# Substitutions in a minibinder against a Bacillota asparaginase

The surface covered on this asparaginase from Bacillota is made of helices and neighbouring loops, with aromatic and aliphatic side chains lying among charged and polar ones. The binder was a 71-residue helical minibinder.

Target sequence: MKKILLLATGGTIASVEGNEGLVPGLSAEELLNYFSKSSRNLEIDCKILMNIDSTNMQPEHWKEIANAVFNHYDDYDGFVITHGTDTLAYTSSALSYMLQGLRKPVILTGSQVPISFKKTDAKKNVADALRFACEDVGGVFIVFDSRVIIGTRAVKM

Starting binder: PPSEWERRFRRHEAARRRLARQISRLFREKFRLREQHRRGEITDEELDRLLAEVERQMDEAFEEFERAVSQ

In silico complex, binder last:
């Protein structure tokens, strides 16, 4: 049985609807409840690492994400990072440079619609990411909208 | 001659590339140290001290980057 760590960093996926629009929202336990059926053959732990708008990502946030992977590396078979879609490719490229030589998958994904909404893309994207995180591949990848993309170079800031 | 905006942009690009190389080397070192520890080549205390030293070097690399992009 594979053991996967889900690291939440923010973005629309974990937002909930408040009185004045979308607000930051879901706890680690609440996020896990959405994936209980997808996880029958997986052990999934979830940590809320940070909760920021992906347009505010800075190099220190990339370091924090990379350190979380390092600190938990021996305890898990793969990693899924939920992230806002606006700068998802930039974070993927940065992590690819920072975490060279990985023997386990680190998968970035996100959603355009909150997971709490009925017509969300989040459930499929995360389910696909979790399945790919069980593969015997090393490296940083984006899994989104039924596609797998190898991590790319960091874009200019 | 290139504009001040172009010179500043290229300086920021160079700073980002330098940071990426430094951080990549430092993360490889962290993984190497943990492997040495698993093999019994260093003690728990030595591992903690060496990882703390790598973390200090990472913090210095980020501070250097911030100074370079503030110019």
């Amino acid at each position: 049985m594979k053991k996967i760590l889900l690291l939440a960093t923010g973005g629309t996926i974990a937002s909930v609807e408040g009185n004045e629009g979308l607000v930051p929202g879901l706890s680690a336990e609440e996020l896990l409840n959405y994936f209980s059926k997808s996880s029958r053959n997986l052990e999934i732990d979830c940590k809320i690492l940070m909760n920021i708008d992906s347009t505010n990502m800075q190099p220190e946030h990339w370091k924090e994400i990379a350190n979380a992977v390092f600190n938990h590396y021996d305890d898990y078979d793969g990693f899924v990072i939920t992230h806002g879609t606006d700068t998802l490719a930039y974070t993927s490229s940065a992590l690819s440079y920072m975490l060279q030589g990985l023997r386990k998958p680190v998968i970035l994904t996100g959603s355009q619609v909150p997971i709490s909404f009925k017509k969300t893309d989040a459930k499929k994207n995360v389910a696909d990411a979790l399945r790919f995180a069980c593969e015997d591949v090393g490296g940083v990848f984006i899994v989104f909208d039924s596609r797998v993309i190898i991590g790319t170079r960091a874009v200019k800031m | 001659p290139p504009s001040e905006w172009e010179r500043r942009f290229r300086r920021h690009e160079a700073a980002r590339r330098r940071l990426a190389r430094q951080i990549s080397r430092l993360f490889r070192e962290k993984f190497r140290l943990r492997e040495q520890h698993r093999r019994g080549e260093i003690t728990d205390e030595e591992l903690d001290r060496l990882l703390a030293e790598v973390e200090r070097q990472m913090d210095e690399a980020f501070e250097e980057f911030e100074r370079a992009v503030s110019q």

All structures and binding effects came from a computer model of the interface, not from measurement. Each step was made on, and compared with, the best design so far, called the template. Substitutions always refer to the binder.

## Step 1: F27Y+R38Y+E55W

F27Y+R38Y+E55W reduced predicted binding. It put two tyrosines on the binder's first helix and a tryptophan on its second. Neither the starting design nor this variant was placed reliably on the target, so contacts could not explain the drop.

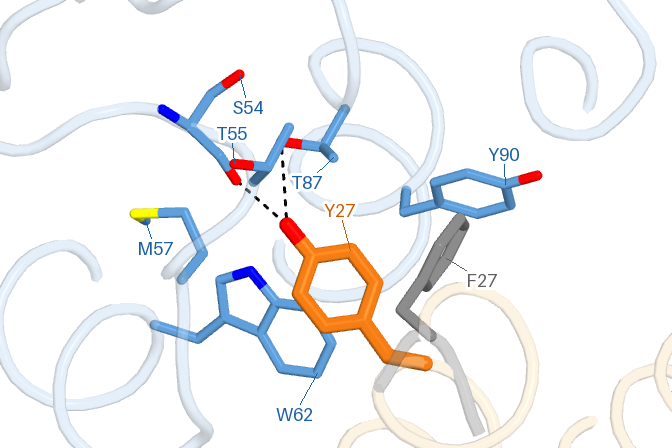
F27Y near target W62, T87 and Y90, with the old binder overlaid on the new pose (old side chain gray, new orange, target blue). Only one of the repeated predictions is pictured each time, with dashes for its possible hydrogen bonds; the description keeps to bonds found in a majority of the models.

## Step 2: F27D

F27D gave a poorer predicted binder. A large hydrophobic ring on the first helix became a short acid, which may have removed useful packing surface, but the pose remained too uncertain to tell.

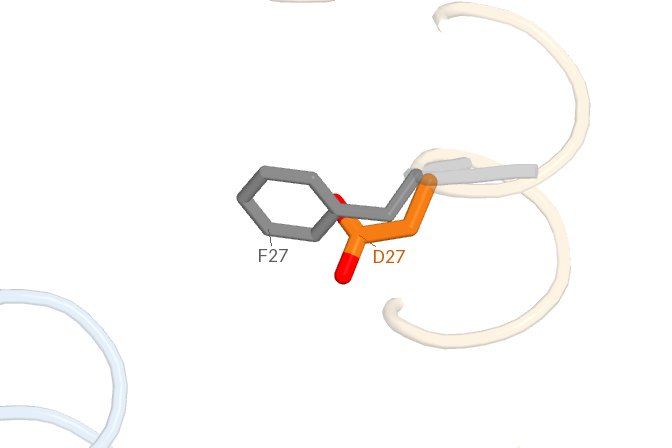
F27D, with the old binder overlaid on the new pose and no target residue close enough to draw.

## Step 3: F9Y

With F9Y, predicted binding was essentially unchanged. Adding a hydroxyl to this ring early in the first helix did not settle the binder on a site.

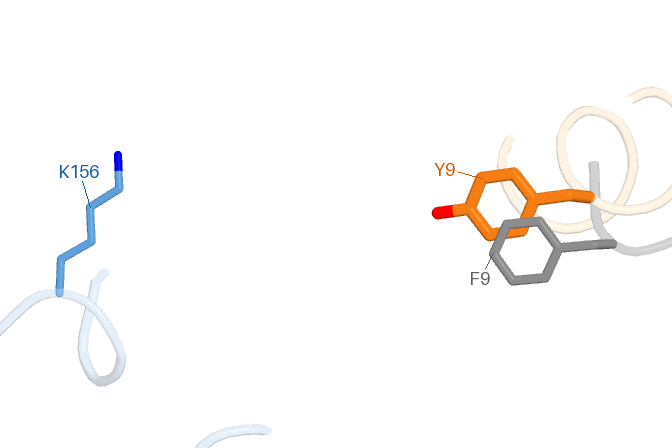
F9Y beside target K156.

## Step 4: F31L+R34Q+F65W

F31L+R34Q+F65W was less likely to bind, by the model. The first helix lost a ring and a positive charge, and the second gained a larger ring. There was still no dependable pose to interpret, and the starting design remained the template.

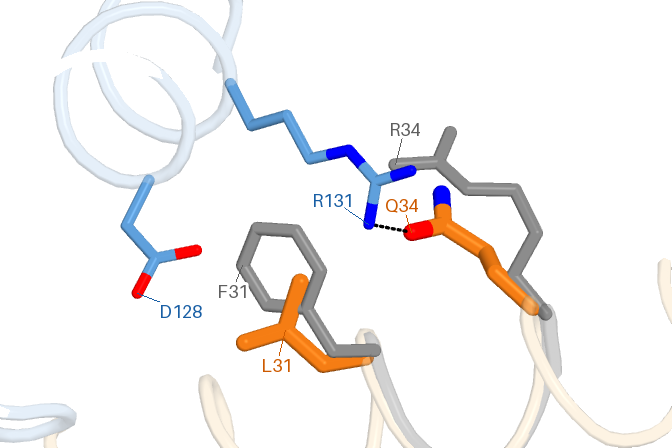
R34Q and F31L near target D128 and R131, with the old binder overlaid on the new pose.

## Step 5: F62L

F62L greatly improved predicted binding and became the template. The binder now had a well-defined pose, in which L62, on its second helix, lay against target P59, E60 and K63. Leucine probably fitted the proline ring and the neighbouring side-chain carbons better than the bulkier, flat phenylalanine.

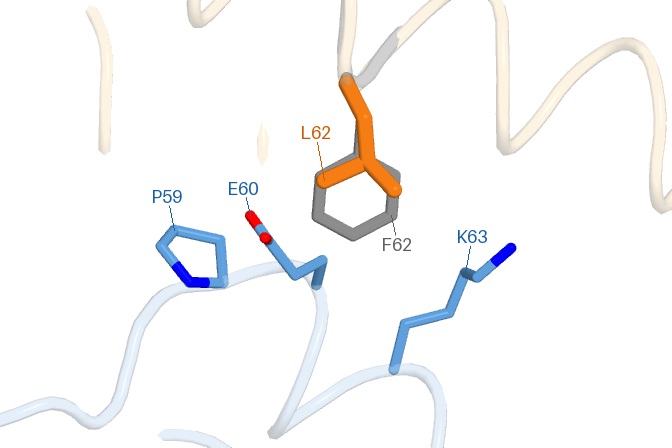
F62L with target P59, E60 and K63.

## Step 6: S24R

S24R left predicted binding about the same and was not kept. The serine, on the first helix, had hydrogen-bonded to target Q100 and the backbone of target Y97. Arginine kept a bond to Q100 and leaned on both residues, perhaps offsetting the lost backbone bond.

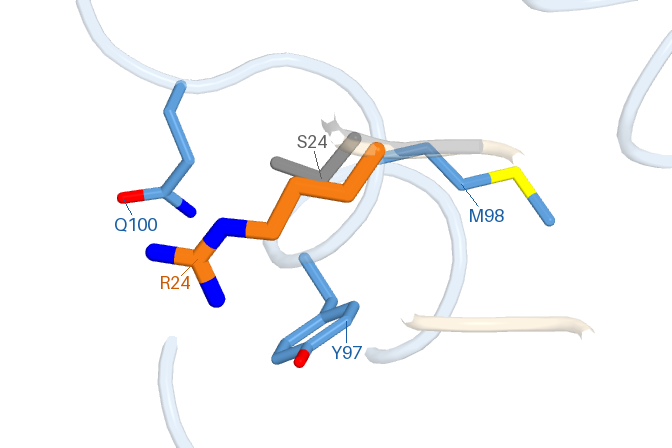
S24R with target Y97, M98 and Q100.

## Step 7: R34E

R34E made a far poorer predicted binder. On the first helix, R34 had formed a salt bridge with target D74, rested against target F70 and hydrogen-bonded to its backbone. With glutamate the pose became uncertain, plausibly because an acid would repel D74 and could not donate that hydrogen bond.

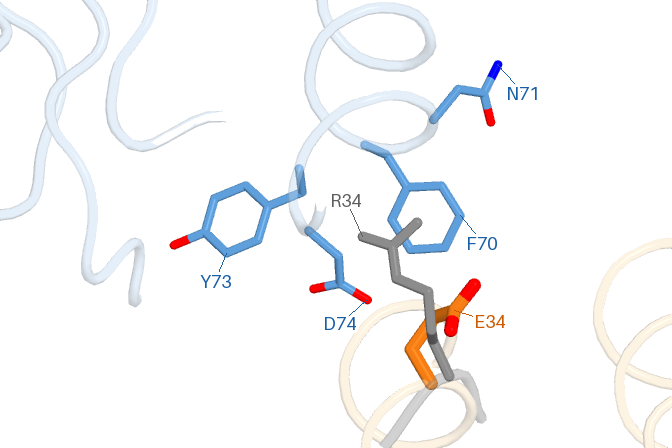
R34E with target F70, N71, Y73 and D74.

## Step 8: E66D

Predicted binding held steady with E66D, and the template stayed as it was. Binder E66, on the second helix, had sat close to the similarly charged target E60. The shorter aspartate made no lasting contact, which suggested that the repulsion had cost little.

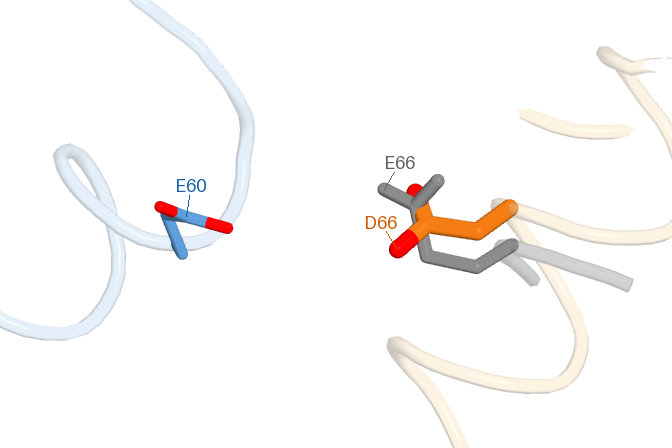
E66D beside target E60.

## Step 9: A20L

A20L was more likely to bind, by the model, and joined F62L in the template. The alanine, midway along the first helix, had only grazed target Y97. Leucine reached target W62, A94, Y97 and M98, apparently covering a hydrophobic patch too large for a methyl group.

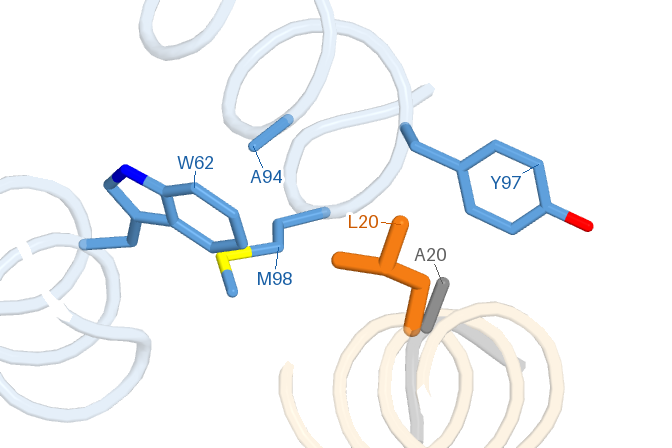
A20L with target W62, A94, Y97 and M98.

## Step 10: S24M

S24M sharply reduced predicted binding. Methionine lay against target Y97, M98 and Q100 but gave up both of the serine's hydrogen bonds. Since arginine had been tolerated here while still bonding to Q100, the position seemed to need a hydrogen-bonding side chain more than extra packing.

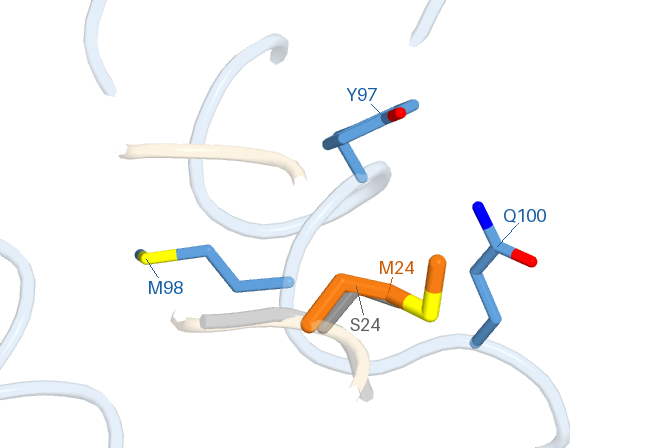
S24M with target Y97, M98 and Q100.

## Step 11: R21H+F27H+R28Q

R21H+F27H+R28Q was a much poorer predicted binder. Binder F27 had nestled among target A66, N67, F70 and L99; histidine added a hydrogen bond to N67 but lost F70. Position 21 still had no stable contact, position 28 still only brushed target Q100, and binder W5 gained contacts with target M57, T87 and Y90. A polar ring in a largely hydrophobic spot was one possible cause, though two positive charges were also removed.

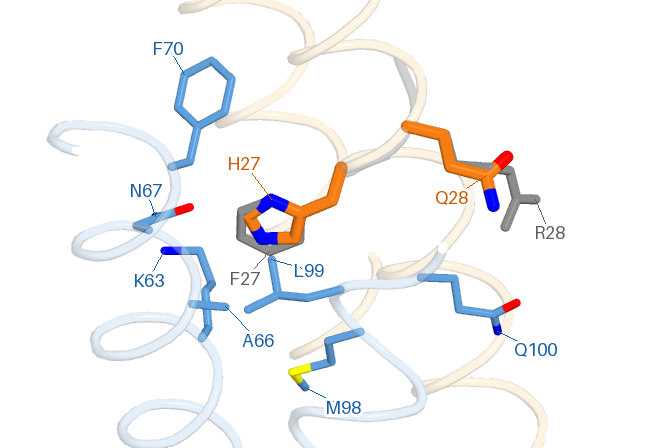
F27H and R28Q with target A66, N67, F70, L99 and Q100.

## Step 12: L20N+I23L+F31L

Predicted binding was greatly reduced by L20N+I23L+F31L. In the template, L20 covered the patch around target W62, I23 touched target M98, and F31 met target F70 and Y73. The variant had no reliable pose. A polar asparagine on the hydrophobic patch was a reasonable suspect, but it was not tested alone.

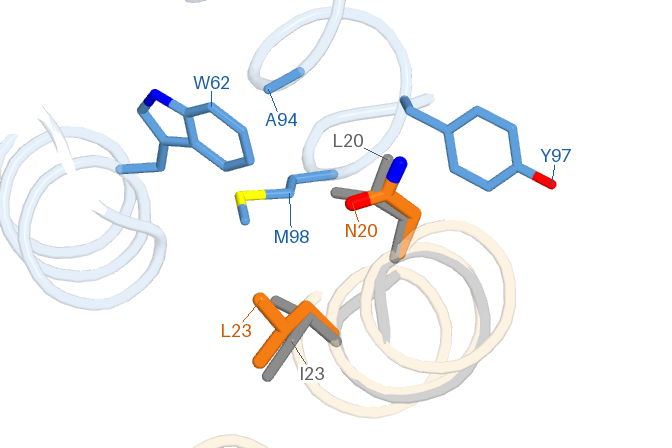
L20N and I23L overlaid on the earlier pose, with target W62, A94, Y97 and M98.

## Step 13: S24R

S24R, now on the template containing L20, was about as likely to bind, by the model, and was not retained. Arginine replaced the serine's hydrogen bonds with its own to target Y97 and Q100 and packed against both, in what looked like an even trade.

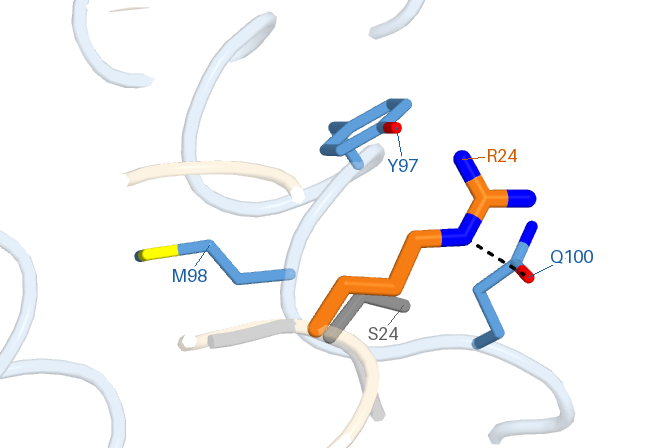
S24R beside target Y97, M98 and Q100.

## Step 14: S24H+F31Y+L62N

S24H+F31Y+L62N was far less likely to bind, by the model. It altered the binder's hydrogen-bonding serine, its ring against target F70 and Y73, and its leucine against target P59, and the pose became uncertain. Given step 5, making position 62 polar may have mattered, although the three effects could not be separated.

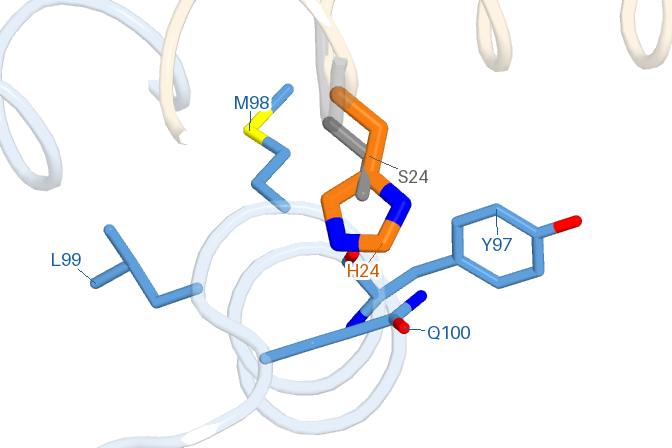
S24H overlaid on the earlier pose, with target Y97, M98, L99 and Q100.

## Step 15: M58F

M58F strongly reduced predicted binding. Both side chains at this second-helix position touched target K63, but binder L62, one turn away, lost its own contact with that lysine. The rigid ring may have disturbed packing that a flexible methionine allowed, though this small contact change hardly explained so large a drop.

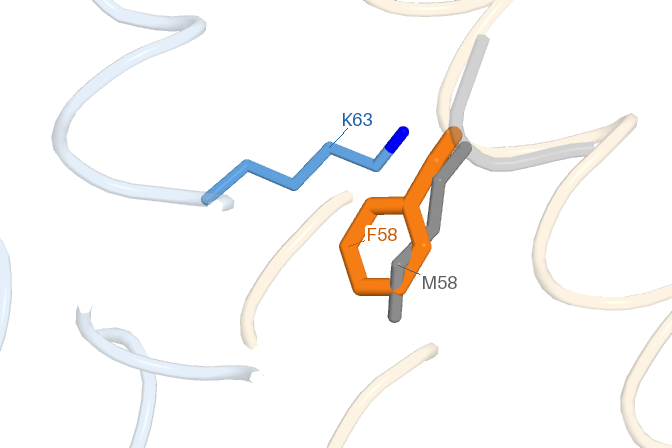
M58F beside target K63.

## Step 16: L20F+F31I+D59E

L20F+F31I+D59E produced a far poorer predicted binder. Binder F20 kept the leucine's partners and added target P59, I31 exchanged target Y73 for L99, and E59 preserved the salt bridge to target K63. Nearby, binder I23 shifted from target M98 to K63, R28 settled against target Q100, and S24 lost both hydrogen bonds. The substitutions together may have displaced the first helix.

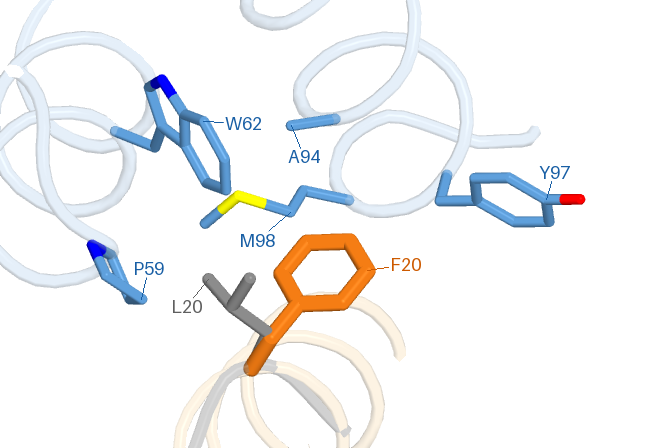
L20F with target P59, W62, A94, Y97 and M98, the old binder overlaid on the new pose.

## Step 17: F27L+K30W+L62F

With F27L+K30W+L62F, predicted binding was much reduced and no clear pose survived. The binder lost its ring at 27 and the lysine at 30, which had hydrogen-bonded to target N67 and rested on target F70. Undoing step 5 might have been enough to cause the drop, so the other two substitutions could not be judged.

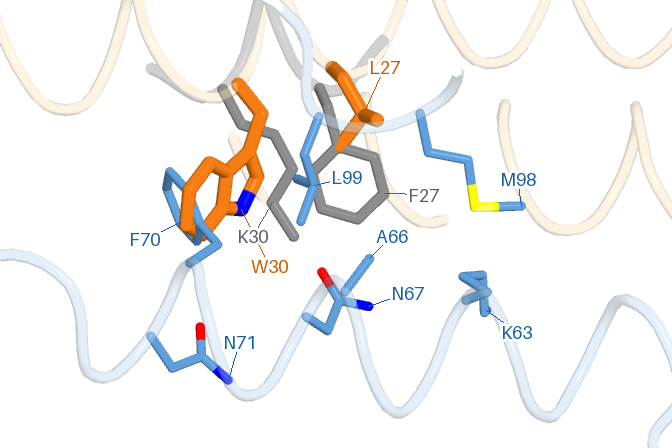
F27L and K30W overlaid on the earlier pose, with target A66, N67, F70 and L99.

## Step 18: K30E

K30E was much less likely to bind, by the model, and its placement was unreliable. Glutamate could not donate the lysine's hydrogen bond to target N67 and offered a shorter chain to target F70. It may also have put negative charge too near target D74, the partner of binder R34 one turn along.

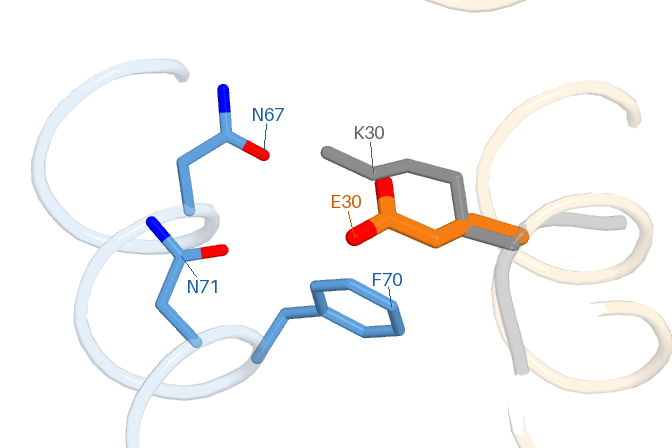
K30E overlaid on the earlier pose, with target N67, F70 and N71.

## Step 19: F9Q+I23L+S24R

F9Q+I23L+S24R improved predicted binding and became the template. Position 9 had no stable target contact before or after, L23 touched target M98 as isoleucine had, and R24 lay against target Y97 and Q100, keeping only the hydrogen bond to Q100. Binder R16 gained packing with target W62, while binder F27 gained target K63 and lost target F70. S24R alone had been neutral, so the gain presumably needed at least one of the other substitutions, perhaps through a small reseating of the helix.

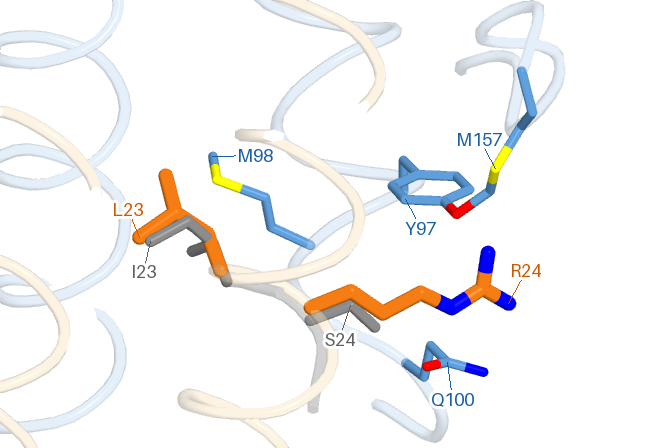
S24R and I23L with target Y97, M98, Q100 and M157.

## The resulting design: F9Q+A20L+I23L+S24R+F62L

The design from step 19 was the best overall and a far better predicted binder than the start, with a confidently modelled interface.

Final binder: PPSEWERRQRRHEAARRRLLRQLRRLFREKFRLREQHRRGEITDEELDRLLAEVERQMDEALEEFERAVSQ

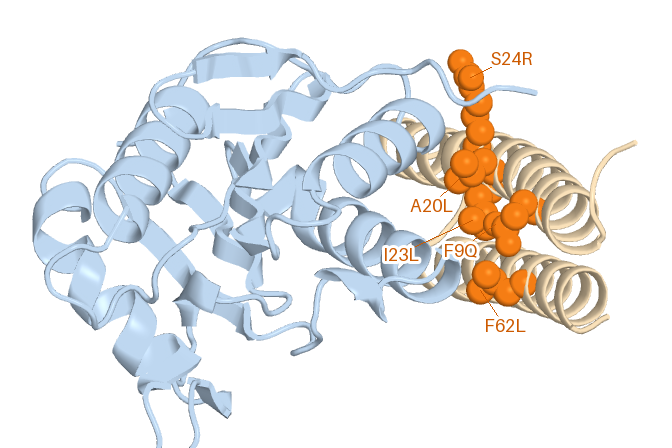
The final complex, with the target pale blue, the binder pale orange and side chains that differ from the start as orange spheres.

## What this target wants from a binder

The predictions favored medium-sized hydrophobic side chains at two binder positions: leucine at 62 against target P59, E60 and K63, and leucine at 20 against target W62, Y97, M98 and V155. Each improved predicted binding as a single substitution. Binder L19, L23, F27, F31, L51, M58 and F65 extended the modelled packing, although most were not tested individually.

Around this core, the model preferred hydrogen-bond donors and complementary charges: serine or arginine at 24 for target Q100, lysine at 30 for target N67, and arginine at 34 for target F70 and D74. Binder R38 also paired with target D74, and binder E55 and D59 with target K63, but their contributions were not isolated.

The predictions argued against acids at binder positions 30 and 34, methionine at 24, and phenylalanine at 58 or 62. Polar residues at 20, 27 and 62 also accompanied poorer predicted binding, though mostly in combined substitutions, which left their individual roles uncertain.